Scientist: One arginine on a target helix hydrogen-bonds to the backbone of both chains of this antibody Fv. The target is a helix-turn-helix domain-containing protein from Burkholderia: MEAPFFERTPSERVRVAATWIAANIERHITIAQAATVAAMSERSFARHFSRTFGMPPVDYIARTRLMRARYLLASTELSIKSVARHSGFGSGEHLARTFRRMLGQSPTEYRRRATTEKVAETC

The starting Fv, numbered sequentially along each chain, is: VH: EVQLVQSGAEVKKPGESLKISCKGSGYTFTSYWIGWVRQMPGKGLEWMGIINPGDSDTRYSPSFQGQVTISADKSITTAYLQWSSLKASDTAMYYCARSEFNTYFDYWGQGTLVTVSS VL: DIVMTQTPLSSPVTLGQPASISCRSSYSFVDPFLAGFVSWLQQRPGQPPRLLIYDVSSRASGVPDRFSGSGAGTDFTLKISRVEAEDVGVYYCMQSLGAPYTFGGGTKVEIK

A model of the two together, with the target as the first chain:
Amino acid sequence: MEAPFFERTPSERVRVAATWIAANIERHITIAQAATVAAMSERSFARHFSRTFGMPPVDYIARTRLMRARYLLASTELSIKSVARHSGFGSGEHLARTFRRMLGQSPTEYRRRATTEKVAETC
Amino acid sequence: EVQLVQSGAEVKKPGESLKISCKGSGYTFTSYWIGWVRQMPGKGLEWMGIINPGDSDTRYSPSFQGQVTISADKSITTAYLQWSSLKASDTAMYYCARSEFNTYFDYWGQGTLVTVSS
Amino acid sequence: DIVMTQTPLSSPVTLGQPASISCRSSYSFVDPFLAGFVSWLQQRPGQPPRLLIYDVSSRASGVPDRFSGSGAGTDFTLKISRVEAEDVGVYYCMQSLGAPYTFGGGTKVEIK
């Protein structure tokens, strides 16, 4: 049985919101929704979130989506469009732009490299 | 083959400036982040900060914000860590390391020993 | 800050015997994709750190299969099934989910 939410620290409430973000990552997420989950105003949520995670909530969402996309690219044969949908980017174009910004390479290039590493490892 | 080669050991006096380097090779330099990690003599590892050489997005640990400058020159595939005014407490081993998405450090430099003493 | 608490501090082990290193996080990684920000490093005497395990349980290139990682939530474990002389060194867990990125305090593995 978890402690009643009103007894939780701001840091604990923010972590609950982070768990909710991960569970809902395929959907459209607003900062207002995440703040409501943490029982905070948006301003208070952004402040406590940045203190707890060292980054704004929007960056946390982007990193979470990219980790899911990275996994799907390396572990499945899904098209770039399907990877984007299942990781919450909405489109292959958005996935590709964010992937290039954050990693400096395309999703296709990442997949090719990840597949090459798997072949080398099994040899 | 991926390599991170750091500049050589430094012996400095308090108040002097210093810029140490980390040259990456064997991979597309702008595709990975470069982080800096301090290890004080006989101690564990401390994350200082990280840079994306592609767009110069730089993030610092609060403990090191304002204490050091992290930079990169992608034309020569080199990242830098610099101090404007060294302190004796900066005596440590400094490592650079490559990271995918700011996730884990998959390749590490050999380290640069910085000794600051009167 | 996300705190990573490592135990034991020192692990003297007889050659060929197993070693187990624990890392406890102040943040619960209930989502398995977020646990991808937990990794393990090895630092042999006089050498730089080396990646051993990423994504909780994936061995880095060239890491022998006697090394294994596991964990979920707040508790993560690195195991060496049969310690060899070359395994002497300090082992660190690391989280990179939230800045500042943080390391465990280290576990020294040594042959007794």
């Amino acid at each position: 049985m978890e402690a009643p939410f009103f007894e939780r620290t701001p840091s604990e409430r923010v972590r609950v919101a982070a768990t909710w973000i991960a569970a809902n990552i395929e959907r459209h997420i607003t900062i207002a929704q995440a703040a409501t989950v943490a029982a905070m105003s948006e301003r208070s949520f952004a402040r406590h979130f940045s203190r707890t995670f060292g980054m704004p909530p929007v960056d946390y969402i982007a990193r979470t989506r990219l980790m899911r996309a990275r996994y799907l690219l390396a572990s499945t044969e899904l098209s770039i469009k399907s990877v984007a949908r299942h990781s919450g980017f909405g489109s292959g174009e958005h996935l590709a732009r964010t992937f290039r910004r954050m990693l400096g390479q395309s999703p296709t290039e990442y997949r090719r490299r990840a597949t090459t590493e798997k072949v080398a490892e099994t040899c | 083959e991926v390599q991170l080669v750091q500049s050589g050991a430094e012996v400095k006096k308090p108040g002097e400036s210093l810029k140490i380097s980390c040259k990456g090779s064997g991979y597309t330099f702008t595709s990975y982040w470069i982080g800096w990690v301090r290890q004080m003599p006989g101690k564990g590892l401390e994350w200082m900060g990280i840079i994306n050489p592609g767009d110069s997005d730089t993030r610092y640990s609060p403990s090191f914000q304002g204490q050091v400058t992290i930079s990169a020159d992608k034309s020569i595939t080199t990242a830098y860590l610099q101090w404007s005014s060294l302190k004796a407490s900066d005596t440590a081993m400094y490592y650079c390391a490559r990271s995918e998405f700011n996730t884990y450090f998959d390749y590490w430099g050999q380290g640069t020993l910085v000794t600051v003493s009167s | 800050d996300i705190v990573m608490t490592q135990t034991p501090l020192s692990s003297p082990v007889t050659l060929g015997q197993p070693a187990s290193i624990s890392c406890r996080s102040s943040y619960s990684f209930v989502d398995p994709f977020l646990a991808g920000f937990v990794s393990w490093l090895q630092q042999r005497p006089g050498q730089p750190p080396r990646l051993l395990i990423y994504d909780v349980s994936s061995r880095a290139s060239g890491v022998p299969d006697r090394f294994s990682g596991s964990g979920a939530g707040t508790d993560f474990t690195l195991k060496i099934s049969r310690v060899e002389a070359e395994d002497v060194g300090v082992y660190y867990c690391m989280q990179s989910l939230g800045a500042p990125y943080t390391f465990g305090g280290g576990t020294k593995v040594e042959i007794k």

Colleague: That arginine is the target's R63. All structures and binding effects here are computed and would need confirming by experiment.

Scientist: Light-chain L97 in CDR-L3 rests against target F53 and Y60. Assume L97->W is introduced. Is binding predicted to drop?

Colleague: No, it's predicted to rise sharply, making this the parent sequence. Tryptophan keeps those contacts, reaches target R15 and A18, and hydrogen-bonds to Y60 and, through its backbone, R63. The larger ring probably fills spare room.

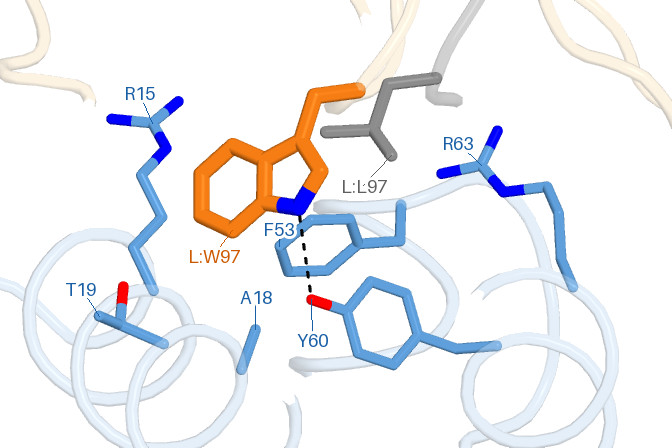
Light-chain L97->W near target R15, A18, F53 and Y60, with the old side chain gray, the new orange and target residues blue. These views use one predicted model apiece and draw its polar contacts as dashes; some don't hold up in repeat predictions, and the text doesn't count them.

Scientist: Heavy-chain N102 in CDR-H3 makes a backbone hydrogen bond to target R63. Would you expect N102->F to help?

Colleague: No, it should hinder engagement severely. The model can't place this variant reliably, so contacts offer no explanation.

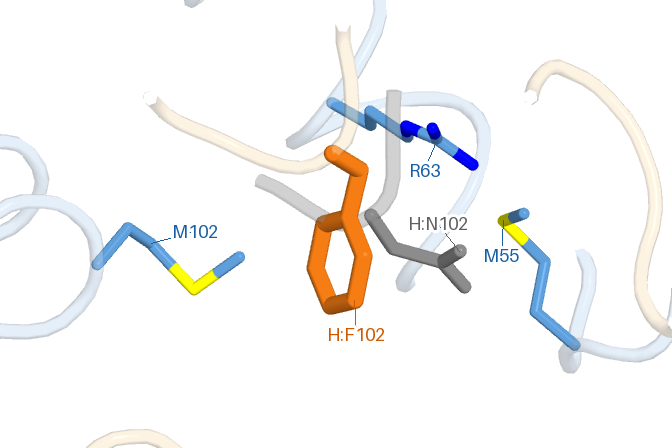
Heavy-chain N102->F near target M55, R63 and M102.

Scientist: Light-chain A99 in CDR-L3 touches target F53 and pairs backbones with T52. Does A99->M strengthen, weaken or preserve binding?

Colleague: Weakens it greatly, by this estimate. No dependable structure shows why.

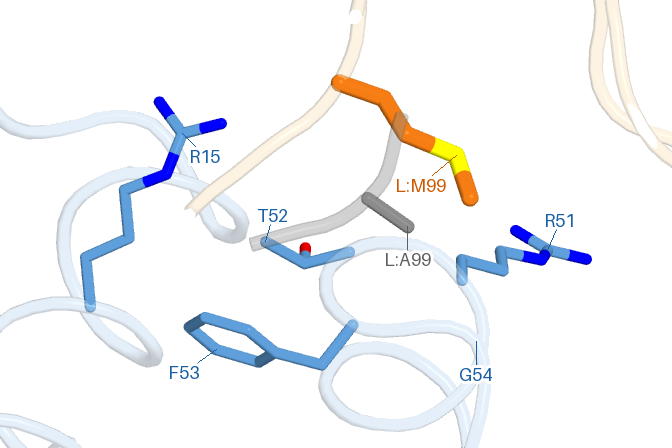
Light-chain A99->M near target T52, F53 and G54.

Scientist: Light-chain S58 in CDR-L2 has no lasting target contact. Describe the predicted consequence of light-chain S58->N + A99->M.

Colleague: Decline. It's steep, with placement again uncertain, so the added mutation apparently offers no rescue.

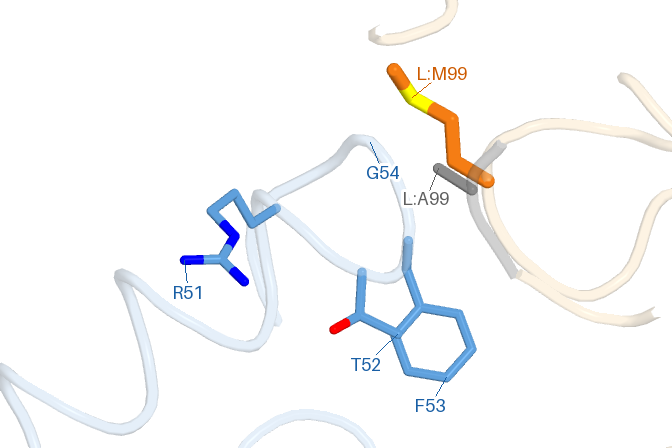
Light-chain A99->M near target R51, T52, F53 and G54.

Scientist: Light-chain D31 in CDR-L1 grazes target A22, A23 and R68. True or false: D31->A changes binding very little.

Colleague: False; predicted binding deteriorates sharply. The docking is unresolved, and such faint original contacts don't explain the loss.

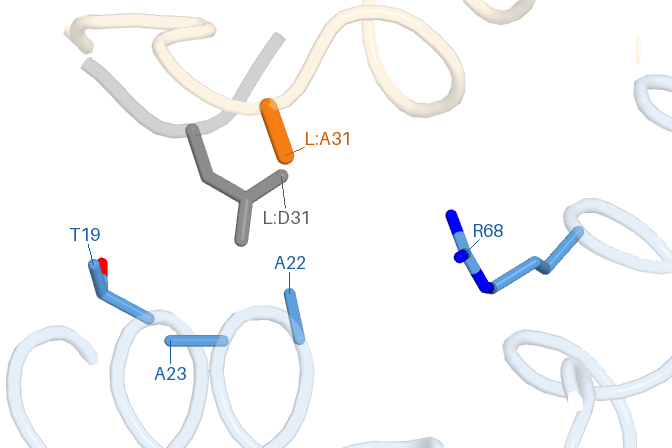
Light-chain D31->A near target A22, A23 and R68.

Scientist: Light-chain G98 brushes target T52 and F53, between the CDR-L3 positions already discussed. Assume heavy-chain N102->F + light-chain W97->L + G98->A + A99->I. Is binding predicted to drop?

Colleague: No, it's predicted to rise, and this becomes the parent sequence. Heavy-chain F102 lies against target R63 and M102. Light-chain L97 gives up target R15 and A18, light-chain A98 meets target F53, and light-chain I99 covers target G54 while pairing backbones with F53.

No single mutation earns the credit. Since the phenylalanine hurts alone, its fit may depend on the accompanying CDR-L3 changes.

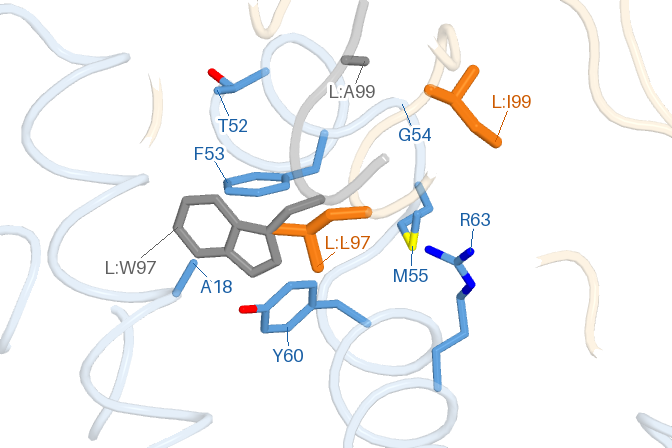
Light-chain W97->L + A99->I near target F53, G54, Y60 and R63.

Scientist: In CDR-L1, light-chain F33 leans on target R68 and Y71, while light-chain G36 skims target M67 and R70. Would you expect F33->V + G36->D to help?

Colleague: No, predicted engagement seems about the same, so the parent sequence stays. Valine only grazes target T64, and aspartate remains marginal. Heavy-chain F101 gains contact with target F99, possibly offsetting the lost ring.

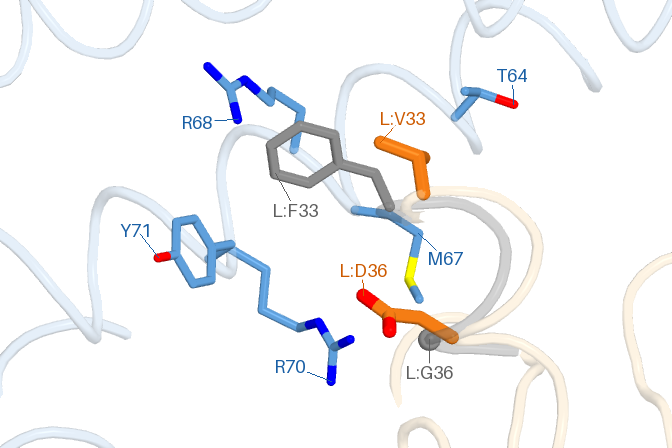
Light-chain F33->V + G36->D near target T64, M67, R68, R70 and Y71.

Scientist: In CDR-H3, heavy-chain E100 touches target Y110 and forms a salt bridge with R113. Heavy-chain F101 nestles among target L66, M67, R70 and L103. What's your estimate for heavy-chain E100->Y + F101->L + F102->A + light-chain F33->W?

Colleague: Much weaker binding, by this estimate. No trustworthy arrangement emerges, though removing a charge pair and both phenylalanine rings from that CDR-H3 stretch could plausibly be costly.

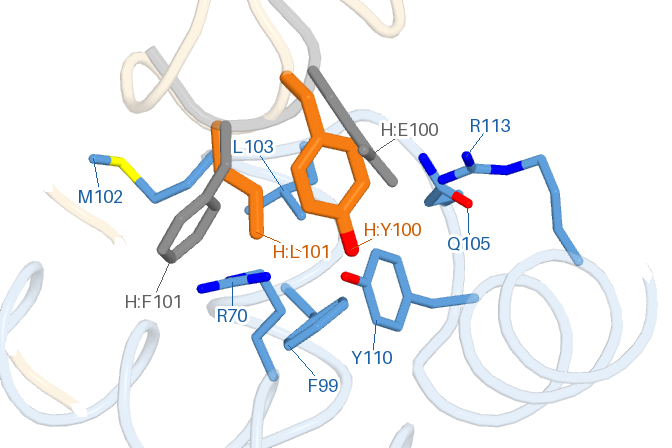
Heavy-chain E100->Y + F101->L, overlaid on the parent's pose, near target R70, L103, Y110 and R113.

Scientist: Heavy-chain F102 contacts target R63 and M102, and light-chain F33 contacts target R68 and Y71. What's predicted for heavy-chain F102->L + light-chain F33->W?

Colleague: Decline, and a large one. Leucine loses target M102, although tryptophan adds A22, I25 and M67. Light-chain L34 and L97 also lose contacts. Either a smaller side chain in CDR-H3 or crowding in CDR-L1 could be responsible.

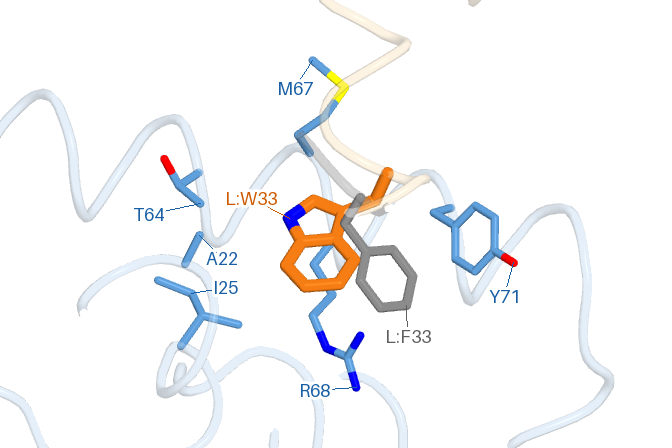
Light-chain F33->W near target A22, I25, M67, R68 and Y71.

Scientist: Light-chain D31 now touches target A22 and forms a salt bridge with R68, while light-chain I99 engages target F53 and G54. True or false: D31->A + I99->M changes binding very little.

Colleague: False; predicted binding improves, giving a new parent sequence. Alanine loses the salt bridge and methionine keeps isoleucine's contacts. Light-chain F33 gains target A22 and I25, and light-chain Y27 hydrogen-bonds to target T19's backbone, so CDR-L1 may settle closer. Each new residue hurts alone in the earlier parent, suggesting that the surrounding sequence matters.

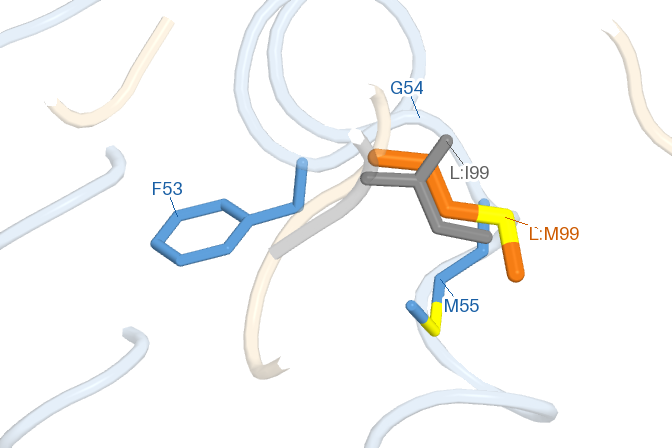
Light-chain I99->M near target F53, G54 and M55.

Scientist: Light-chain A98 sits against target F53. Assume A98->I is introduced. Is binding predicted to drop?

Colleague: Yes, it's predicted to drop steeply. Isoleucine still meets target F53, but light-chain Y27 loses its contact with target R15 and its bond to T19's backbone. Light-chain Y101 loses its hydrogen bond to target R63. The branched bulk probably displaces its neighbours.

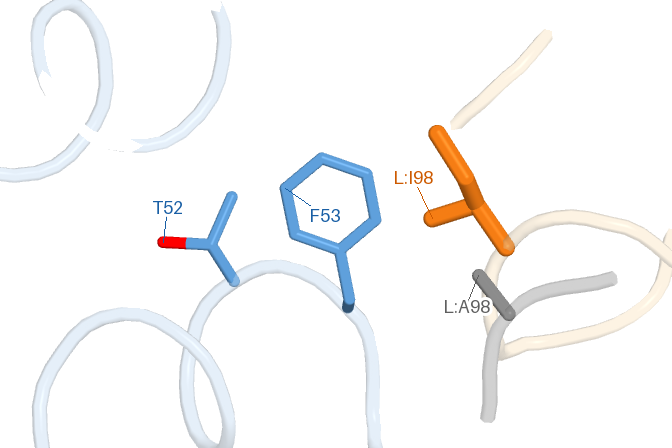
Light-chain A98->I near target T52 and F53.

Scientist: Heavy-chain E100 pairs with target R113. Light-chain Y27 bonds to target T19, light-chain F33 spans the target's A22 and Y71 patch, and the backbone of light-chain S96 in CDR-L3 bonds to target R63. Would heavy-chain E100->S + light-chain Y27->F + F33->I + S96->R help?

Colleague: No, it should hinder engagement badly. Without a reliable structure I can only suspect the lost charge pair, hydroxyl and ring, or the added positive charge near target R63.

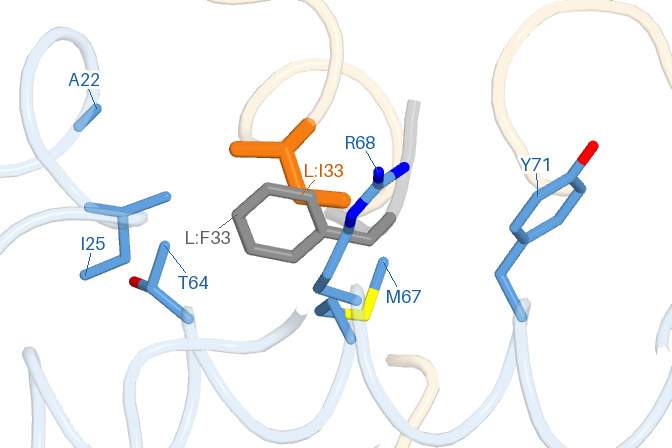
Light-chain F33->I near target A22, I25, M67 and Y71.

Scientist: Light-chain F37 in CDR-L1 lies on target R63 and M67, beside that patch. Does light-chain F33->W + F37->L strengthen, weaken or preserve binding?

Colleague: Weakens it, by this estimate. Leucine keeps both partners, but tryptophan misses target I25 and T64. The bonds from light-chain Y27 to target T19's backbone and light-chain Y101 to target R63 disappear, suggesting a poorer fit from either mutation or both.

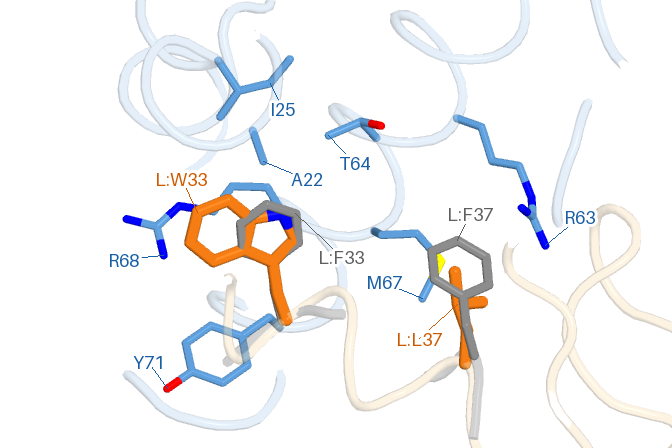
Light-chain F33->W + F37->L near target I25, R63, T64 and M67.

Scientist: Heavy-chain F101 now touches target M67 and L103, while light-chain L97 touches target Y60 and bonds to R63. Give me a verdict on heavy-chain F101->I + light-chain L97->Y.

Colleague: Decline. The predicted loss is large, and the binder shifts. Tyrosine adds target F53 and a hydrogen bond to Y60, but isoleucine trades M67 and L103 for M102. Heavy-chain F102 leaves target M102, and light-chain M99 loses its backbone pairing. Since a large ring at light-chain 97 helps in the starting sequence, I suspect the heavy-chain mutation, though nothing isolates it.

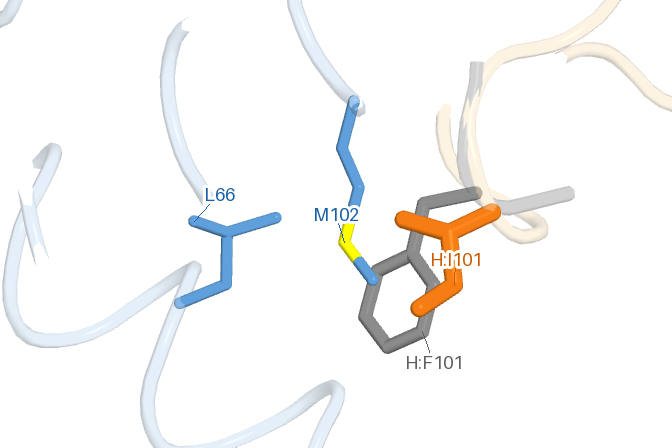
Heavy-chain F101->I near target L66 and M102, with the parent overlaid on the new pose.

Scientist: Which sequence comes out best?

Colleague: The one carrying heavy-chain N102->F + light-chain D31->A + G98->A + A99->M. It has a confidently modelled interface and is predicted to bind far better than the start: VH: EVQLVQSGAEVKKPGESLKISCKGSGYTFTSYWIGWVRQMPGKGLEWMGIINPGDSDTRYSPSFQGQVTISADKSITTAYLQWSSLKASDTAMYYCARSEFFTYFDYWGQGTLVTVSS VL: DIVMTQTPLSSPVTLGQPASISCRSSYSFVAPFLAGFVSWLQQRPGQPPRLLIYDVSSRASGVPDRFSGSGAGTDFTLKISRVEAEDVGVYYCMQSLAMPYTFGGGTKVEIK

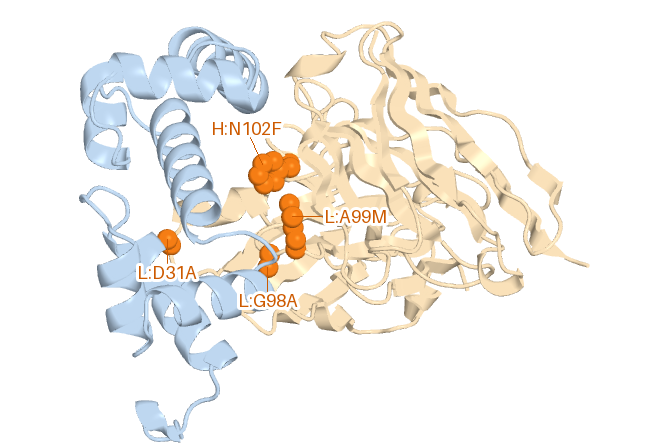
The final complex, with the target pale blue, the binder pale orange and side chains differing from the start as orange spheres.

Scientist: So what does this target want from a binder?

Colleague: The predictions favor surrounding target R63 with backbone hydrogen bonds from heavy-chain 102 and light-chain 96 and 97, plus the hydroxyl of light-chain Y101. Phenylalanines at heavy-chain 101 and 102 and light-chain 33 and 37 cover the nonpolar surface around target M67, Y71, M102 and L103. Heavy-chain R59 and E100 and light-chain D55 complement the charges of target D59, R113 and R70, respectively, while light-chain Y27 bonds to target T19.

In this setting, they also favor light-chain alanines at 31 and 98, leucine at 97 and methionine at 99. They argue against branched bulk at light-chain 98 and against combinations that shrink those CDR-H3 phenylalanines or put tryptophan at light-chain 33. Several favored residues are predicted to hurt alone in another background, so judge them together.